The starting design is a 92-residue helical minibinder modelled against the UPF0178 protein U473_02870 from Bacillota.

Target sequence, possibly one domain of the protein: MKILVDADAMPVKKEIVNVAKEFHLPVIMFADTSHLIDDGYSKVITVDKGRDSVDMKLVQYVKANDIVITQDYGVATMVLAKQAFAMHPNGFLFQADNLDQLLFERYLSQKSRRAGIKTSGPKKRSKGANHLFEFEFRKLVQRVYFMIK

Starting binder sequence: DRSVERAPRRVFRVFRRRMGSDADLDREAERIARLLRRLVRRVSDDQQRAVFRIVRIILSILGLLSGASPEERRRVFRIILRLLQRILRRFQ

All structures and binding effects described here are computed estimates that only experiment could confirm.

The binder lays its third and fourth helices against the target. On helix 3, Ile57, Ile61, Leu64 and Leu65 cover a largely nonpolar stretch that includes the target's Tyr73, Gly74, Thr77 and Met78, while Ala50, Arg53 and Ile54 meet its Tyr107 and Leu108. Helix 4 mixes nonpolar packing with charge: Glu72 pairs with target Lys82, Arg75 hydrogen-bonds to target Ala81 and Gln83, and Arg86 and Arg90 both pair with target Asp100.

## Trial 1: A50N and R75L

The A50N and R75L variant is predicted to bind much worse than the start. On helix 3, Asn50 keeps alanine's contacts and adds a hydrogen bond to the backbone of target Tyr107. On helix 4, Leu75 still touches target Ala81 but cannot form arginine's hydrogen bonds to that residue's backbone and to Gln83. Packing also shifts elsewhere, so neither substitution can be blamed alone. Both are dropped.

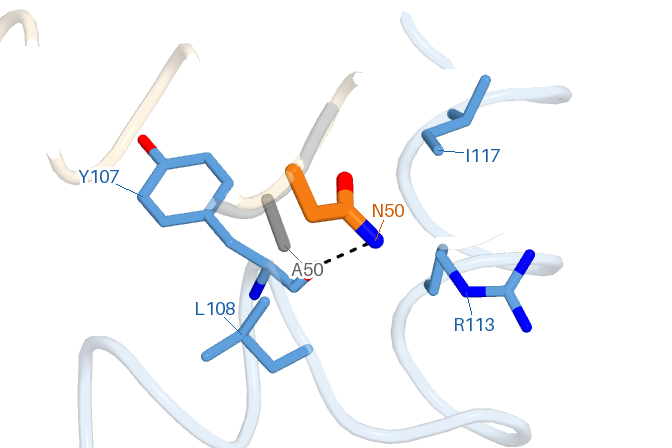
A50N near target Tyr107 and Leu108, with the old side chain gray, the new one orange and target residues blue. These views use one predicted model apiece and draw its polar contacts as dashes; the description keeps to bonds found in a majority of the models.

## Trial 2: R49E and E72L

After R49E and E72L, computed affinity stays level with the start. Position 49, on helix 3, has no lasting target contact with either charge. Leu72 gives up the salt bridge to target Lys82 but lies against that residue and Ala81, so nonpolar contact may make up for the charge pair. Neither is kept.

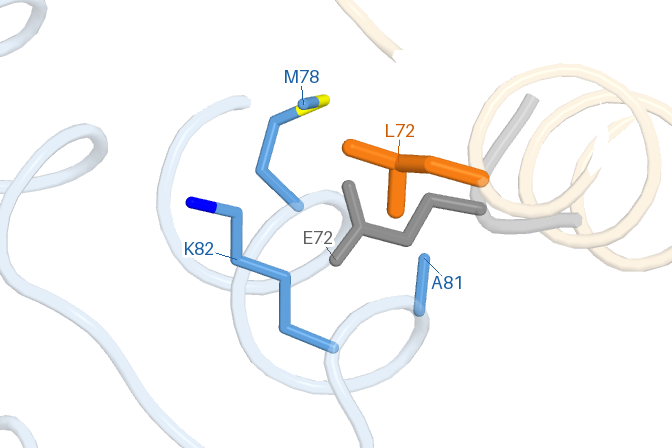
E72L beside target Met78, Ala81 and Lys82.

## Trial 3: D46N and E72L

Predicted binding after D46N and E72L is about the same. Asn46, on helix 3, grazes target Tyr107 and Lys111, where aspartate made no lasting contact. Leu72 repeats its exchange of salt bridge for packing, and Arg75 loses its hydrogen bond to target Gln83, suggesting that both polar links are dispensable. The start stands.

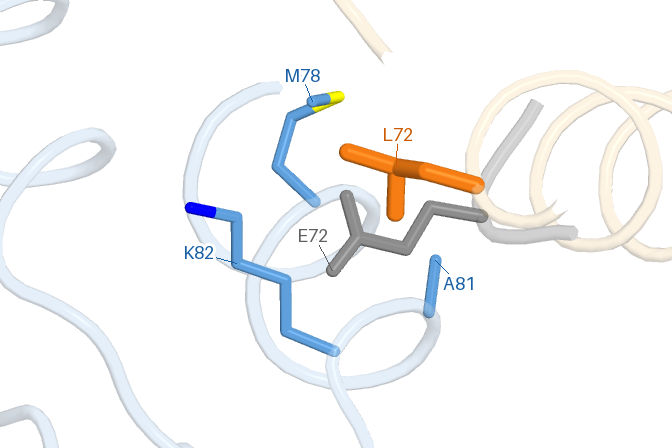
E72L with target Met78, Ala81 and Lys82.

## Trial 4: Q47N and I57F

With Q47N and I57F, the binder is expected to bind about equally well. The shorter Asn47, on helix 3, loses a faint contact with target Leu108. Phe57 retains isoleucine's contacts with target Tyr73 and Leu103 and adds Gly74, while a few contacts elsewhere lapse. An aromatic ring evidently fits here, but the pair is not kept.

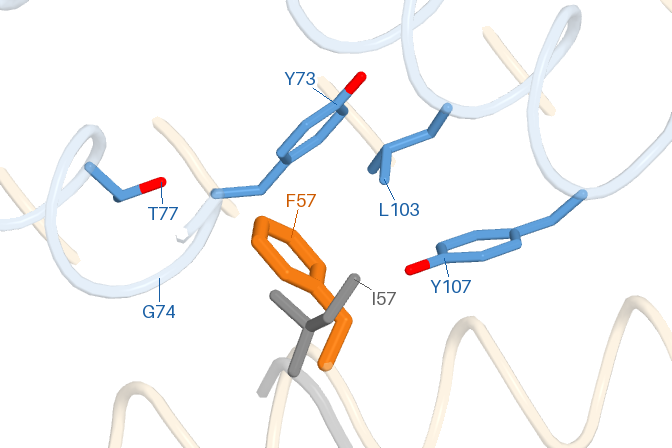
I57F among target Tyr73, Gly74, Thr77 and Leu103.

## Trial 5: V76A and L83V

Modelled together, V76A and L83V look like an upgrade. Both shrink side chains on helix 4. Ala76 only brushes target Thr77, Met78 and Ala81, where valine rested against Met78. Val83 keeps target Leu99 and Asp100 but no longer reaches Leu103. Smaller residues may let the helix settle more comfortably, though the contacts themselves do not explain the gain. This becomes the best design so far.

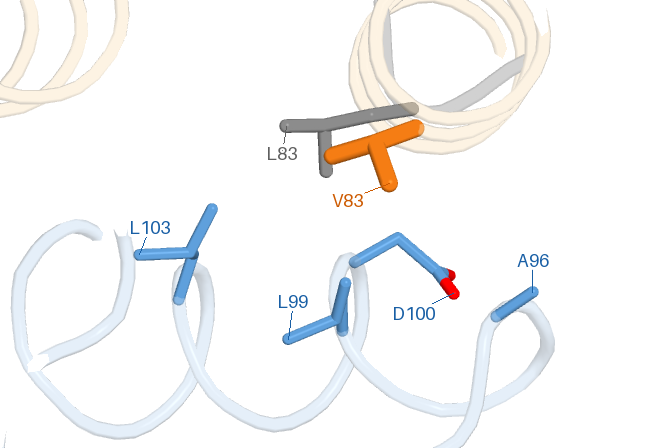
L83V facing target Leu99, Asp100 and Leu103.

## Trial 6: R75V and V83R

R75V and V83R probably leave the binder holding far less tightly, by prediction, than the best design so far. No reliable bound arrangement emerges, so the new contacts are unknown. Valine cannot supply Arg75's hydrogen bond to the backbone of target Ala81, and arginine puts a long, charged chain where Val83 nestled against target Leu99 and Asp100. Either could be harmful, and both are dropped.

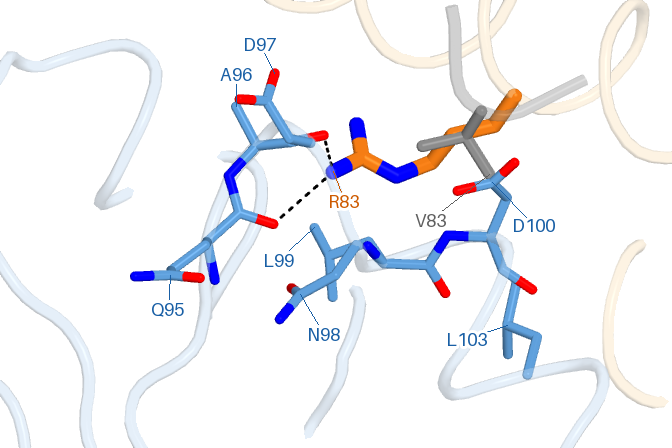
V83R near target Asp97, Leu99, Asp100 and Leu103.

## Trial 7: I54G and R86T

The I54G and R86T variant is predicted to bind much worse, again without a trustworthy docked structure. Threonine lacks the charge and reach for Arg86's salt bridge to target Asp100. Ile54 has no lasting target contact by this stage, but glycine could destabilize helix 3. The two effects cannot be separated, and neither substitution is kept.

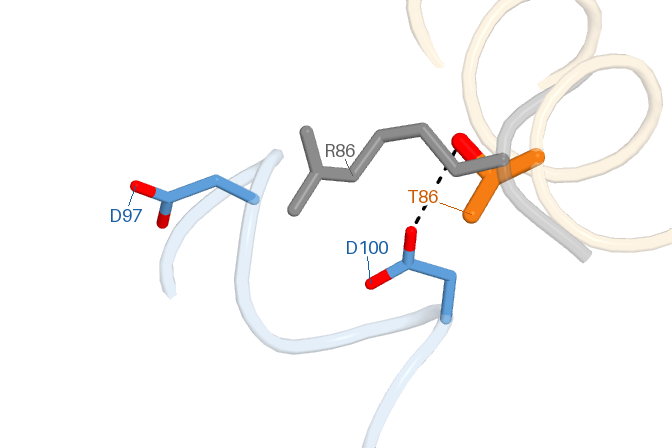
R86T near target Asp97 and Asp100.

## Trial 8: I57W and S60K

After I57W and S60K, the binder shows a predicted gain in affinity. Trp57 preserves contact with target Tyr73 and Leu103, extends to Thr77, and hydrogen-bonds to Thr77 and the Tyr73 backbone. Unlike isoleucine or phenylalanine, tryptophan has a ring NH to donate. One helical turn along, Ser60 only grazed target Gly74, whereas Lys60 forms salt bridges with the target's Asp52, Asp55 and Asp72.

Both changes plausibly help, though their shares are unknown. They join V76A and L83V in the best design so far.

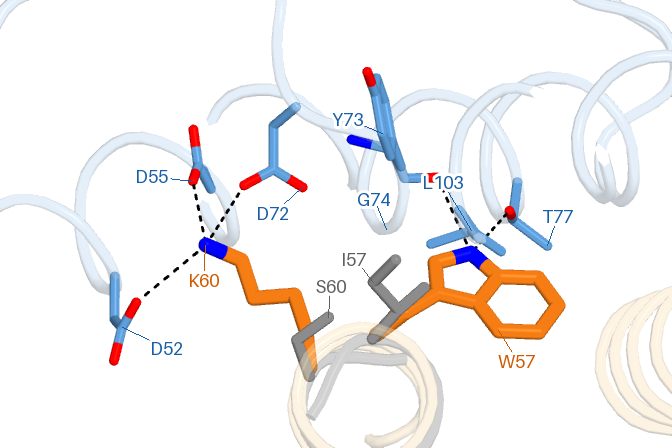
I57W and S60K with target Tyr73, Thr77, Asp52, Asp55 and Asp72.

## Trial 9: R49E and R82Y

Computed binding after R49E and R82Y is essentially unchanged. Position 49 again stays clear of the target. On helix 4, Tyr82 touches target Ala96 and hydrogen-bonds to Asp97, where arginine had no lasting partner, while Trp57 loses its packing against target Thr77. The added contacts bring no net benefit, and the pair is set aside.

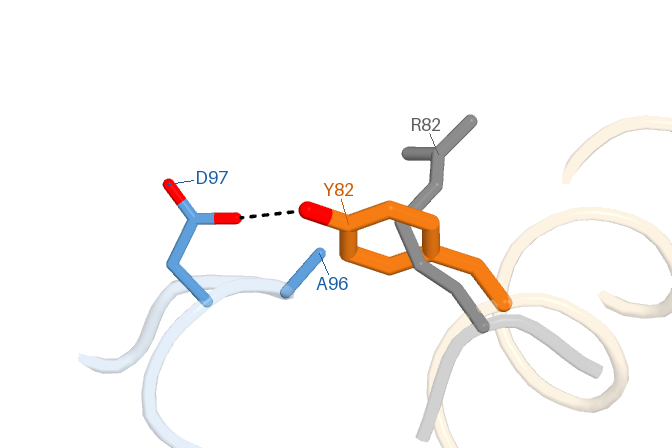
R82Y beside target Ala96 and Asp97.

## Trial 10: R49E and G63R

If R49E and G63R are made, the binder is expected to bind about as well as before. Glu49 remains unengaged. On helix 3, Gly63 only skimmed target Met56, and Arg63 forms a salt bridge with target Asp52. Lys60 already pairs with that aspartate, which may make a second positive charge redundant. Neither is kept.

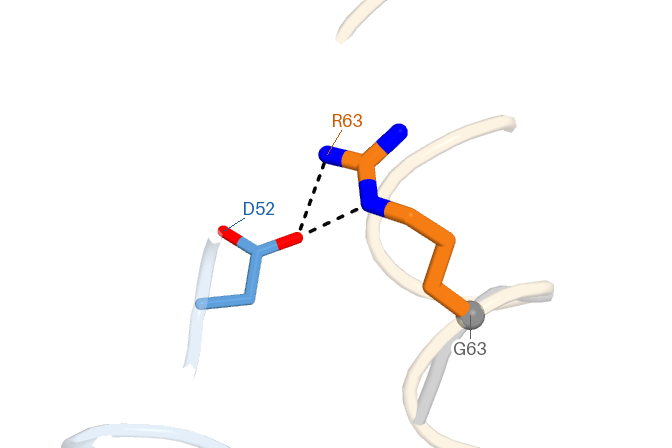
G63R with target Asp52.

## Trial 11: R42A and R82Y

In the model, R42A with R82Y looks like a wash. Position 42, on helix 2, has no lasting target contact before or after. Tyr82 lies against target Ala96 and Asp97 and again hydrogen-bonds to the aspartate, reinforcing the impression that this rim contact adds little. Both are set aside.

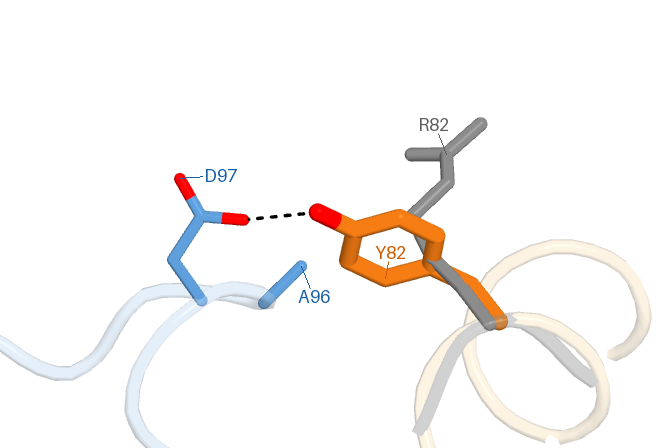
R82Y next to target Ala96 and Asp97.

## Trial 12: I61V and E72L

I61V and E72L probably leave predicted binding just as tight. Val61, one carbon smaller than isoleucine, still covers target Gly74 and Thr77. Leu72 trades its salt bridge for packing along target Met78, Ala81 and Lys82. Arg75 loses its hydrogen bond to the backbone of target Ala81, so that bond alone seems unlikely to explain the earlier setbacks involving position 75. The pair is not kept.

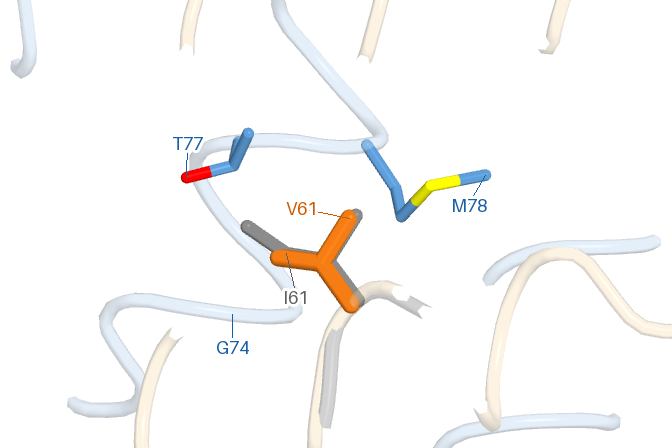
I61V against target Gly74, Thr77 and Met78.

## Trial 13: I61V and S66R

The I61V and S66R variant is predicted to bind about the same. Val61 keeps the same target partners, although Trp57 loses its packing on target Thr77, as it also does in the preceding trial. In the loop after helix 3, Arg66 only skims target Met56, as serine did, and finds no charged partner. Neither is kept.

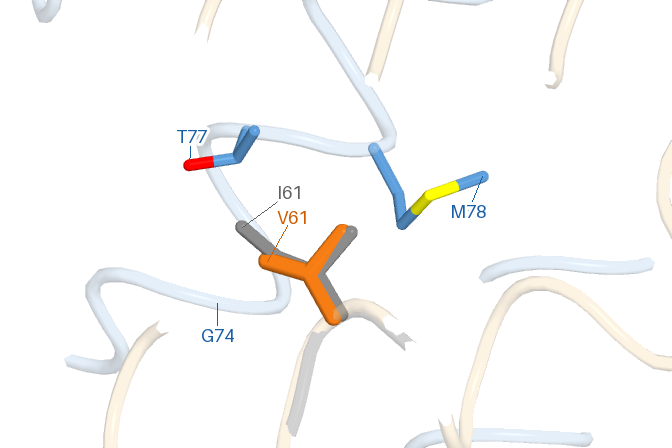
I61V near target Gly74, Thr77 and Met78.

## Trial 14: W57R and R90H

After W57R and R90H, the binder shows a large loss in computed affinity. Arg57 still touches target Tyr73 and Leu103, but loses both hydrogen bonds and the Thr77 packing, and brings charge into a mostly nonpolar site. His90 touches target Leu108 in place of a salt bridge to Asp100. Elsewhere, Arg53 loses its hydrogen bond to the backbone of target Leu103, and Arg49 comes close to the like-charged target Arg106. Either substitution could contribute, and both are dropped.

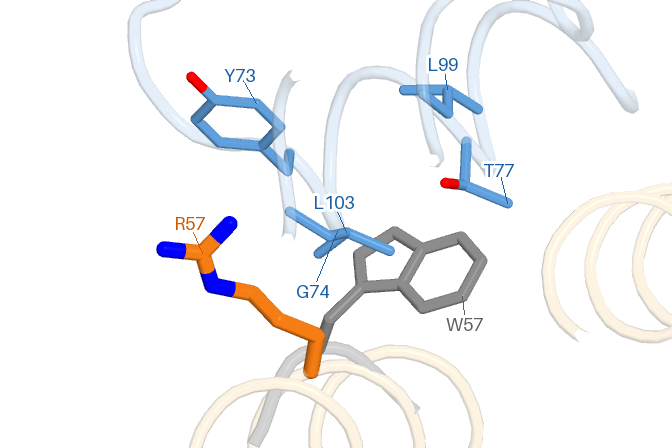
W57R among target Tyr73, Thr77 and Leu103.

## Trial 15: K60R and I87V

Predicted binding after K60R and I87V is about the same. Arg60 reproduces lysine's salt bridges to target Asp52, Asp55 and Asp72, suggesting that either long, positive side chain serves. On helix 4, Val87 keeps isoleucine's contacts with target Asp100 and Phe104. The best design so far stands.

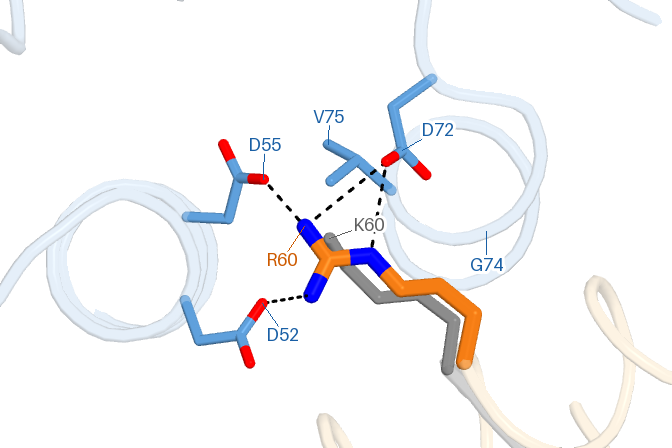
K60R facing target Asp52, Asp55 and Asp72.

## Trial 16: I87V and R90S

With I87V and R90S, the binder is expected to bind about equally well. Val87 again preserves its packing. Ser90 forfeits the salt bridge to target Asp100 and only brushes Phe104 and Leu108. That bridge thus appears expendable, which points toward W57R as the likelier cause of the loss in trial 14, though histidine may have its own cost. Neither is kept.

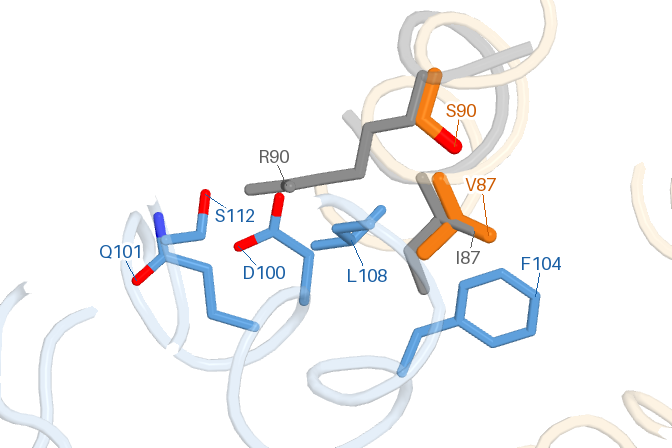
R90S and I87V near target Asp100, Phe104 and Leu108.

## Trial 17: I32V and R42A

Modelled together, I32V and R42A look neutral. Both lie on helix 2 and have no lasting target contact before or after. Lys60 loses its salt bridge to target Asp52 without apparent cost. Neither substitution is kept.

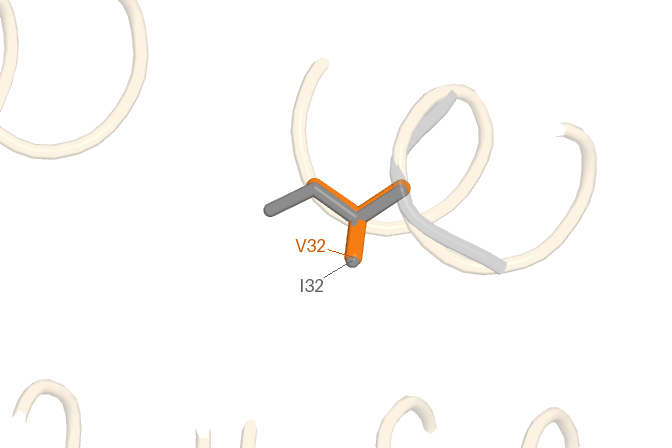
I32V, with no target residue close enough to be drawn.

## The resulting design

The best design overall comes from trial 8 and carries I57W, S60K, V76A and L83V. It is predicted to bind far better than the start, with a confidently modelled interface.

Final binder sequence: DRSVERAPRRVFRVFRRRMGSDADLDREAERIARLLRRLVRRVSDDQQRAVFRIVRWILKILGLLSGASPEERRRAFRIILRVLQRILRRFQ

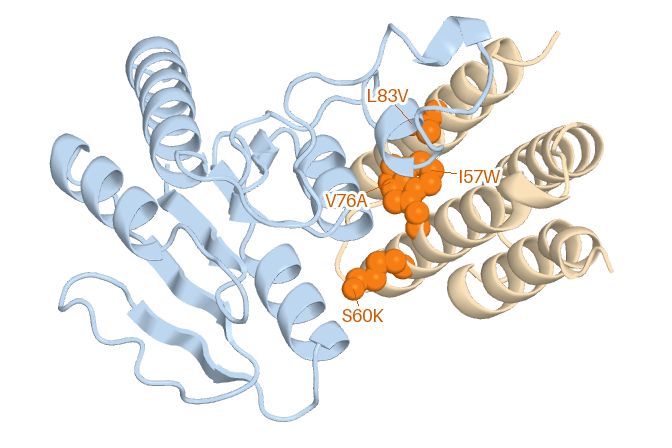
The whole final complex, with the target pale blue, the binder pale orange and side chains that differ from the start as orange spheres.

## What this target wants

The predictions favor a nonpolar core on helix 3, with polar groups placed to meet specific partners. Tryptophan at 57 both packs and hydrogen-bonds at target Tyr73 and Thr77, and lysine or arginine at 60 answers the cluster of target Asp52, Asp55 and Asp72. Isoleucine or valine suits 61. Leu64 and Leu65 cover target Met78, though neither is varied.

On helix 4, the models prefer the compact pairing of Ala76 and Val83, with Ile79 against target Thr77, Leu80 and Ala81, and isoleucine or valine at 87. Arg75 and Arg86 are prudent to retain, since each replacement belongs to a much poorer pair. On similar paired evidence, arginine at 57 or 83, glycine at 54 and asparagine at 50 are best avoided. The salt bridges at 72 and 90 appear optional, and extra rim contacts at 63 or 82 bring no predicted gain.